Which side chains suit a greasy, lysine-edged patch?

The surface in question belongs to the iron ABC transporter substrate-binding protein from Calothrix. The antibody covers a short helix bearing a tryptophan, a valine and two methionines, with lysines around it, and a neighbouring loop rich in glycine and cysteine. So we have a nonpolar centre, a positively charged rim, and a loop with exposed backbone. What should an antibody place against each?

Everything said here about binding, structures and outcomes alike, is computed, not measured; whether any of these designs really binds is unknown.

Target sequence: MGNINFVKENKEVIAANGGNLRLLAMQNGIDIYKVWGKMMNCGGYGQCGTCIVEVTEGIENLSPRTDAENKILKKKPDNYRLACQTLVHGAVSVITKP
Starting antibody, VH and VL: VH: EVQLVESGGGLVQPGGSLRLSCAASGFTSDYDMDSWVRQAPGKGLEWVASILLYDGDTDYADSVKGRFTISADTSKNTAYLQMNSLRAEDTAVYYCARVQKNVRGLSLWGQGTLVTVSS VL: DIQMTQSPSSLSASVGDRVTITCRASQDIYSRLAWYQQKPGKAPKLLIYSASTLHSGVPSRFSGSGSGTDFTLTISSLQPEDFATYYCQQHFGDDVTFGQGTKVEIK

Residues are numbered sequentially along each chain. In the starting model, VH Met33, VH Leu106 and VL Val96 pack on target Trp36, while VH Asp55 and VH Asp57 pair with target Lys38. VL Asp28 pairs with target Lys71, and VL Asp94 with target Lys34. Each round mutates the parent sequence, meaning the best design so far.

1. Problem: In VL, Tyr30 packs on target Gln47 and Ile72, and Phe92 on target Cys48, Gly49 and Ile72. Is the pair Y30T and F92Y a predicted gain-of-affinity change? Solution: No, predicted affinity falls, and the parent sequence stays. The model finds no dependable placement for either new side chain. Threonine is much smaller than tyrosine, and the new tyrosine brings a polar hydroxyl to a packed spot; either could be the cause, and the pair cannot tell us which.

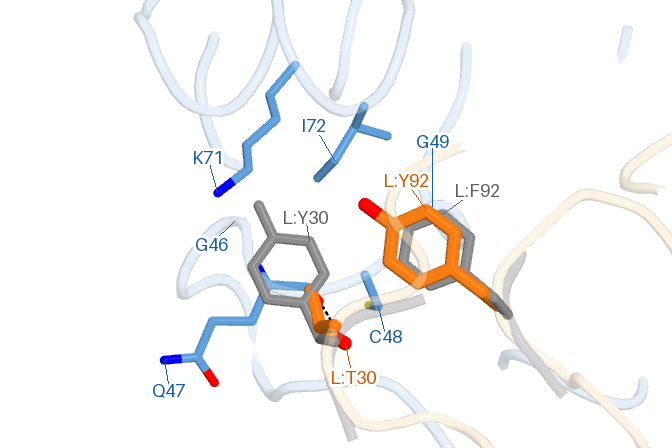
Close-up of VL mutations F92Y and Y30T, old side chains gray and new ones orange, with target residues including Gln47, Cys48, Gly49 and Ile72 in blue. Throughout, dashed lines are the polar contacts of just the one model drawn; some don't hold up in repeat predictions, and the text doesn't count them.

2. Problem: VH Leu52 packs on target Val35, Lys38 and Met39. VL Arg32 hydrogen-bonds to the backbone of target Met40 and packs on Cys48. Do VH L52I and VL R32F together help or hurt predicted binding? Solution: Neither, to any clear degree, so the parent sequence stays. Ile52 keeps all three of leucine's contacts. Phe32 gives up the hydrogen bond but packs on target Cys42, Gln47 and Cys48, so one kind of contact may simply be paying for another.

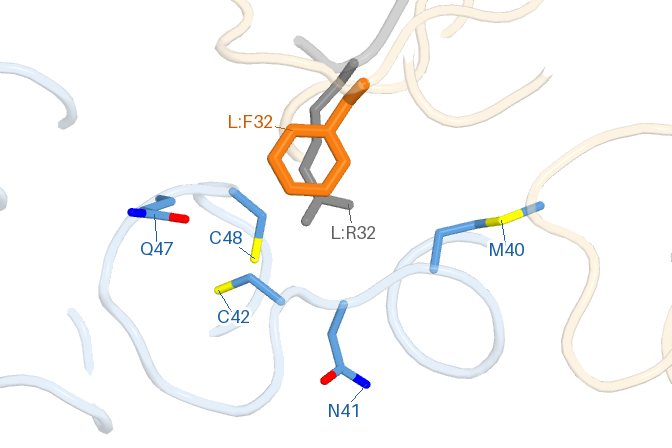
Close-up of VL mutation R32F, with target residues Met40, Asn41, Cys42, Gln47 and Cys48.

3. Problem: VH Gly56 sits in CDR-H2 with no steady contact to the target. Would the G56L variant be preferred over the parent sequence in predicted binding? Solution: No; the two are predicted to bind about equally, and the parent sequence stays. Leu56 finds no steady contact either. A nonpolar side chain probably adds little where it has no target surface to cover.

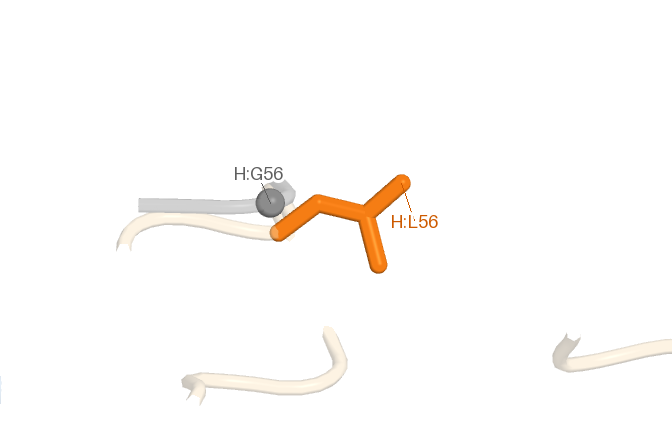
Close-up of VH mutation G56L, where no target residue is close enough to be drawn.

4. Problem: Return to VL Tyr30, on target Gln47 and Ile72, and VL Phe92, on target Cys48, Gly49 and Ile72. Is the double mutation Y30L and F92L a predicted gain in affinity? Solution: No, predicted affinity is about unchanged, and the parent sequence stays. Leu30 keeps both of tyrosine's contacts, while Leu92 keeps only Cys48. Bulky nonpolar side chains seem able to serve here without an aromatic ring, at least as a pair.

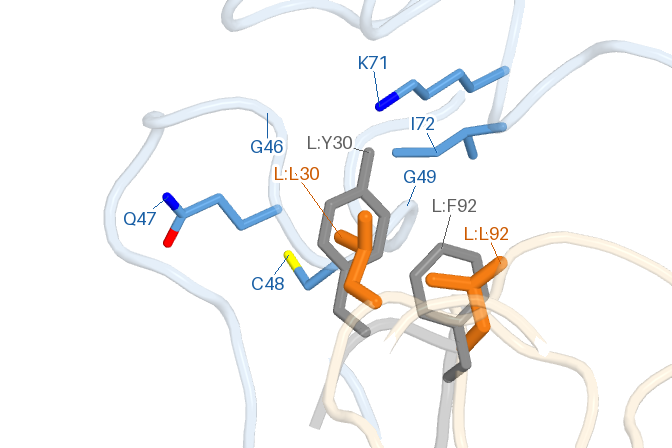
Close-up of VL mutations Y30L and F92L, with target residues including Gln47, Cys48, Gly49 and Ile72.

5. Problem: VH Asp59 packs on target Lys34 and Val35, and VL Val96 packs on target Trp36. Say whether VH D59G with VL V96L should help or hurt binding in the model. Solution: Neither; the prediction is about level, and the parent sequence stays. Gly59 only grazes Val35, as expected without a side chain, while Leu96 still packs on Trp36. Elsewhere, VH Trp47 and VH Val99 gain contact with Trp36, but VL His91 loses it. These shifts may offset one another.

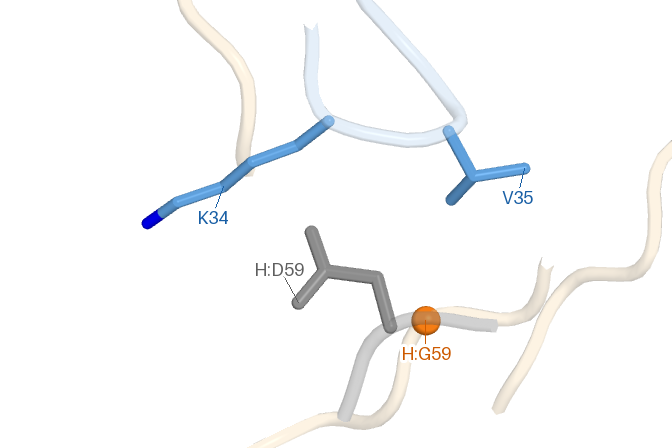
Close-up of VH mutation D59G, with target residues Lys34 and Val35.

6. Problem: VL His91 packs on target Trp36 and Met40. Would the H91L variant be preferred over the parent sequence for engaging the target, as modelled? Solution: Yes, it is predicted to bind better, and H91L joins the parent sequence. Leu91 holds the same two residues. VH Trp47 and VH Val99 now also pack on Trp36, and VL Arg32 hydrogen-bonds to the backbone of Gln47, though VL Gly93 loses a backbone-to-backbone hydrogen bond with Cys48. Leucine, being nonpolar, likely suits this greasy patch better than histidine.

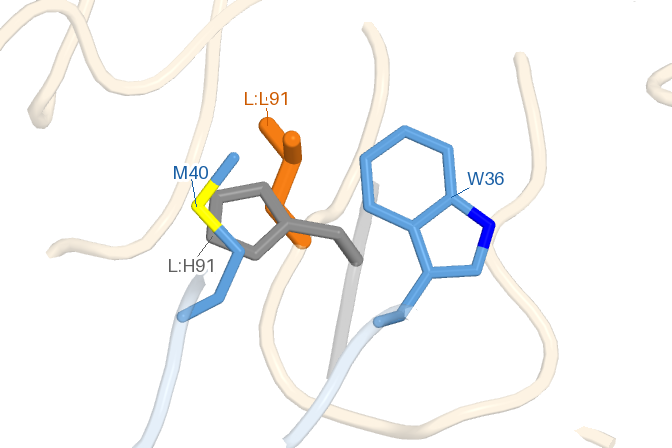
Close-up of VL mutation H91L, with target residues Trp36 and Met40.

7. Problem: VH Tyr31 has no steady target contact. VH Arg104 hydrogen-bonds to the backbone of target Met40 and packs on that residue. Is Y31K with R104K a predicted gain-of-affinity change? Solution: Yes, predicted affinity improves, and both mutations are carried forward. Lys104 still packs on Met40 but now hydrogen-bonds to the backbone of Met39, while Lys31 just brushes Met39. VH Asp32 loses its packing on Met39, and VL Asp94 loses some on Thr50. The contacts don't explain the gain, nor can it be divided between the two.

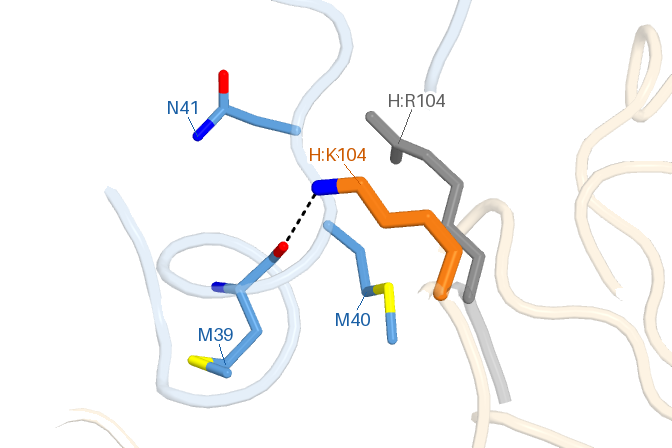
Close-up of VH mutation R104K, with target residues Met39, Met40 and Asn41.

8. Problem: VL Arg32 hydrogen-bonds to the backbone of target Met40 and packs on Cys42 and Cys48. Does R32S help or hurt predicted binding? Solution: Neither; the variant comes out about even, and the parent sequence stays. Ser32 makes no steady contact, which is unsurprising for so short a side chain. Arginine's visible contacts therefore seem to contribute little on balance.

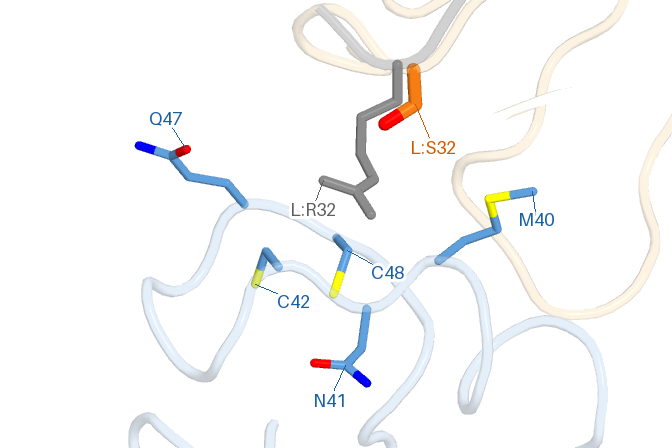
Close-up of VL mutation R32S, with target residues Met40, Asn41, Cys42, Gln47 and Cys48.

9. Problem: VH Asp59 now packs on target Val35. Would the D59S variant be preferred over the parent sequence in modelled binding? Solution: No, the parent sequence is predicted to bind better, and it stays. Ser59 still packs on Val35, though VL Leu91 loses its packing on Met40. The contacts at position 59 don't account for the drop, and it is puzzling beside the level result for glycine, which was tried together with a second mutation.

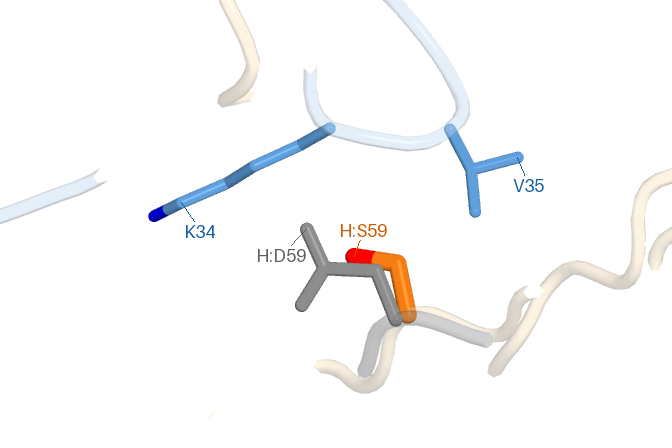
Close-up of VH mutation D59S, with target residues Lys34 and Val35.

10. Problem: VH Leu52 packs on target Lys38 and Met39, and VL Val96 on target Trp36. Is VH L52V with VL V96P a predicted gain in affinity? Solution: Yes, affinity is predicted to improve, and both mutations enter the parent sequence. Val52 packs on Val35 instead, and Pro96 remains on Trp36. VH Asp57 also gains a salt bridge with target Lys97, an attraction that may contribute. The two mutations share the credit, since neither was tested alone.

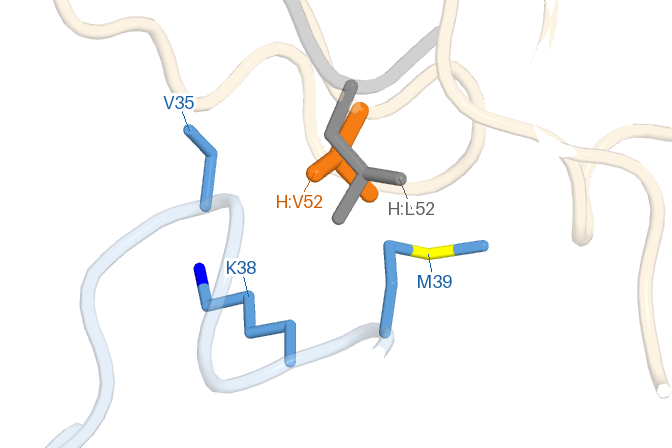
Close-up of VH mutation L52V, with target residues Val35, Lys38 and Met39.

11. Problem: VH Asp55 forms a salt bridge with target Lys38, though it also lies near the like-charged Asp31. VL Asp94 packs on target Lys34 and Thr50. Do VH D55E and VL D94T together help or hurt predicted binding? Solution: They hurt, by a large margin in the prediction, and the parent sequence stays. Neither new side chain has a trustworthy position. Glutamate is longer than aspartate, and threonine lacks its charge; either change could be to blame.

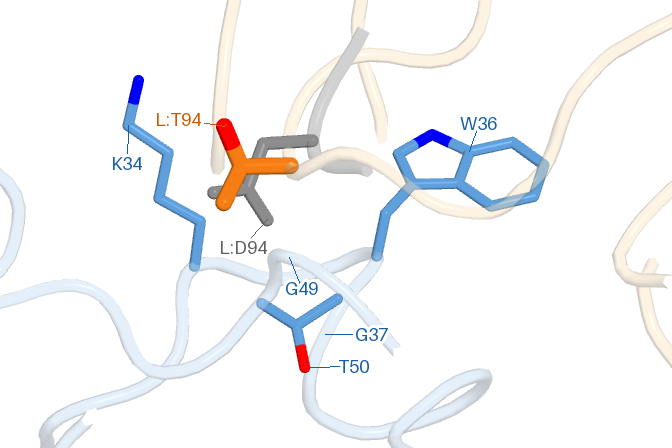
Close-up of VL mutation D94T, with target residues including Lys34, Trp36, Gly37 and Thr50.

12. Problem: VH Asn102 lies in CDR-H3 but has no steady contact with the target. Would the N102G variant be preferred over the parent sequence for predicted binding? Solution: No; neither is predicted to bind better, and the parent sequence stays. Gly102 has no steady contact either, so removing the side chain probably takes nothing from the interface.

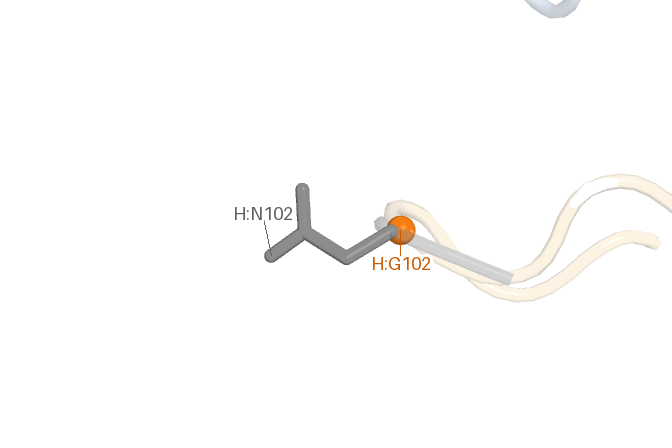
Close-up of VH mutation N102G, where no target residue is close enough to be drawn.

13. Problem: VH Ser35 only grazes target Trp36, while VL Asp94 packs on target Lys34 and Thr50. Is VH S35R with VL D94E a predicted gain-of-affinity change? Solution: No, predicted affinity drops severely, and the parent sequence stays. Neither replacement settles into a confident position. Arginine is far larger than serine, and glutamate keeps aspartate's charge but is longer, so size is a plausible culprit; which mutation matters more is unresolved.

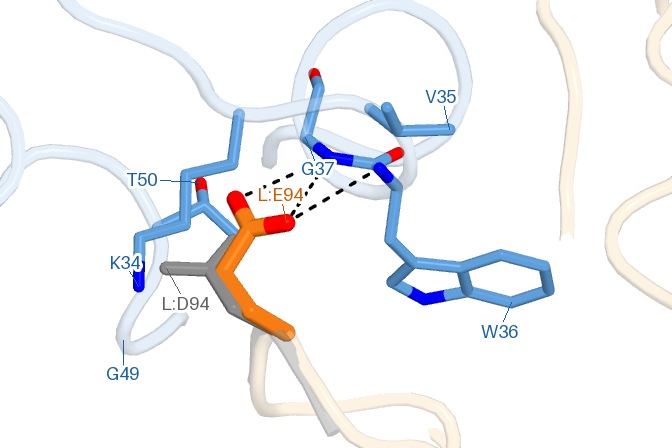
Close-up of VL mutation D94E, with target residues including Lys34, Val35, Trp36 and Thr50.

14. Problem: VH Ser50 lightly touches target Val35 and Trp36, and VL Asp94 packs on target Lys34 and Thr50. Say whether VH S50V with VL D94I should help or hurt modelled binding. Solution: It hurts, and the predicted loss is large, so the parent sequence stays. Both new side chains lack a reliable placement. Isoleucine cannot offer Lys34 a negative charge, which may be part of the trouble, but valine at position 50 could equally be responsible.

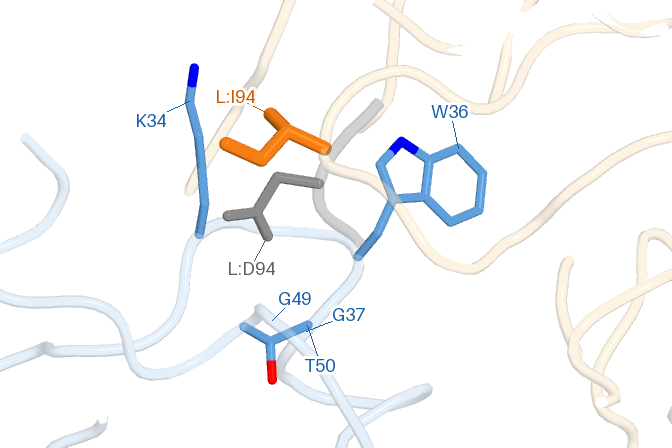
Close-up of VL mutation D94I, with target residues including Lys34, Trp36, Gly37 and Thr50.

15. Problem: VH Lys101 has no steady target contact. VL Arg32 hydrogen-bonds to the backbone of target Met40 and Gln47 and packs on Cys42 and Cys48. VL Gly93 skims Trp36, Gly49 and Thr50. Would the variant with VH K101A, VL R32N and VL G93N be preferred over the parent sequence in predicted binding? Solution: Yes, it is predicted to bind better, and all three mutations are kept. Asn32 retains the hydrogen bond to the Gln47 backbone, Ala101 grazes Met39, and Asn93 touches no more than glycine did. Elsewhere, VH Lys104 now hydrogen-bonds to the backbone of Asn41 rather than Met39, and VL Asp94 to that of Gly37. Those polar contacts may help, but the credit belongs to the trio.

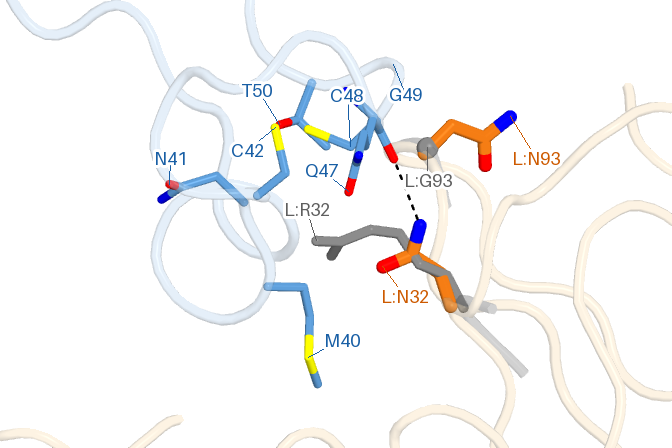
Close-up of VL mutations R32N and G93N, with target residues including Met40, Gln47, Cys48, Gly49 and Thr50.

The design from round 15 is the overall best, and it is predicted to bind far better than the starting antibody.

Final antibody, VH and VL: VH: EVQLVESGGGLVQPGGSLRLSCAASGFTSDKDMDSWVRQAPGKGLEWVASIVLYDGDTDYADSVKGRFTISADTSKNTAYLQMNSLRAEDTAVYYCARVQANVKGLSLWGQGTLVTVSS VL: DIQMTQSPSSLSASVGDRVTITCRASQDIYSNLAWYQQKPGKAPKLLIYSASTLHSGVPSRFSGSGSGTDFTLTISSLQPEDFATYYCQQLFNDDPTFGQGTKVEIK

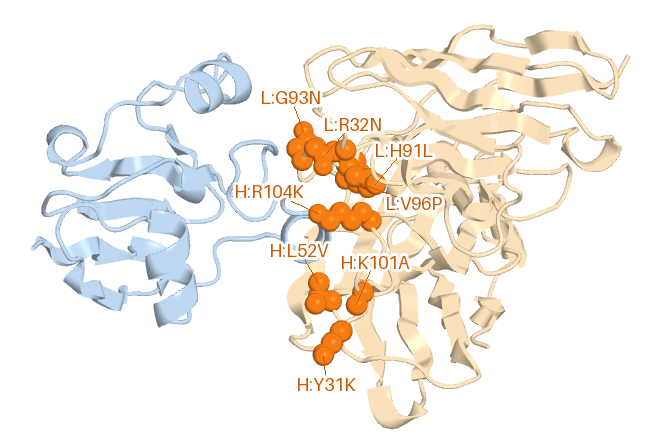
The whole final complex, target in pale blue and binder in pale orange, with the side chains that differ from the start shown as orange spheres.

What, then, does this target want? Around Trp36, the predictions favor nonpolar side chains: VH Met33, Trp47, Val99 and Leu106, with VL Leu91 and Pro96. Leucine at VL 91 has the clearest support, because it was tested alone. VH 52 accepts leucine, isoleucine or valine, with valine in the final design.

Against the lysines, the models favor aspartate: VH Asp55 and Asp57 facing Lys38, with Asp57 also reaching Lys97, and VL Asp28 facing Lys71. VL Asp94, near Lys34, is best left alone, since threonine, glutamate and isoleucine all accompany large predicted losses, though always with a VH mutation alongside. The same doubt covers glutamate at VH 55, arginine at VH 35 and valine at VH 50. At VH 59, aspartate is the safer choice over serine.

Beside the glycine and cysteine loop, VL 30 and 92 favor bulky, largely nonpolar side chains; the threonine and tyrosine pair is one to avoid. VL 32 is forgiving, and asparagine there belongs to the best design. VH Lys104 offers packing on Met40 and a hydrogen bond to target backbone. Mutations at VH 56 and 102, away from the target, are predicted to change little.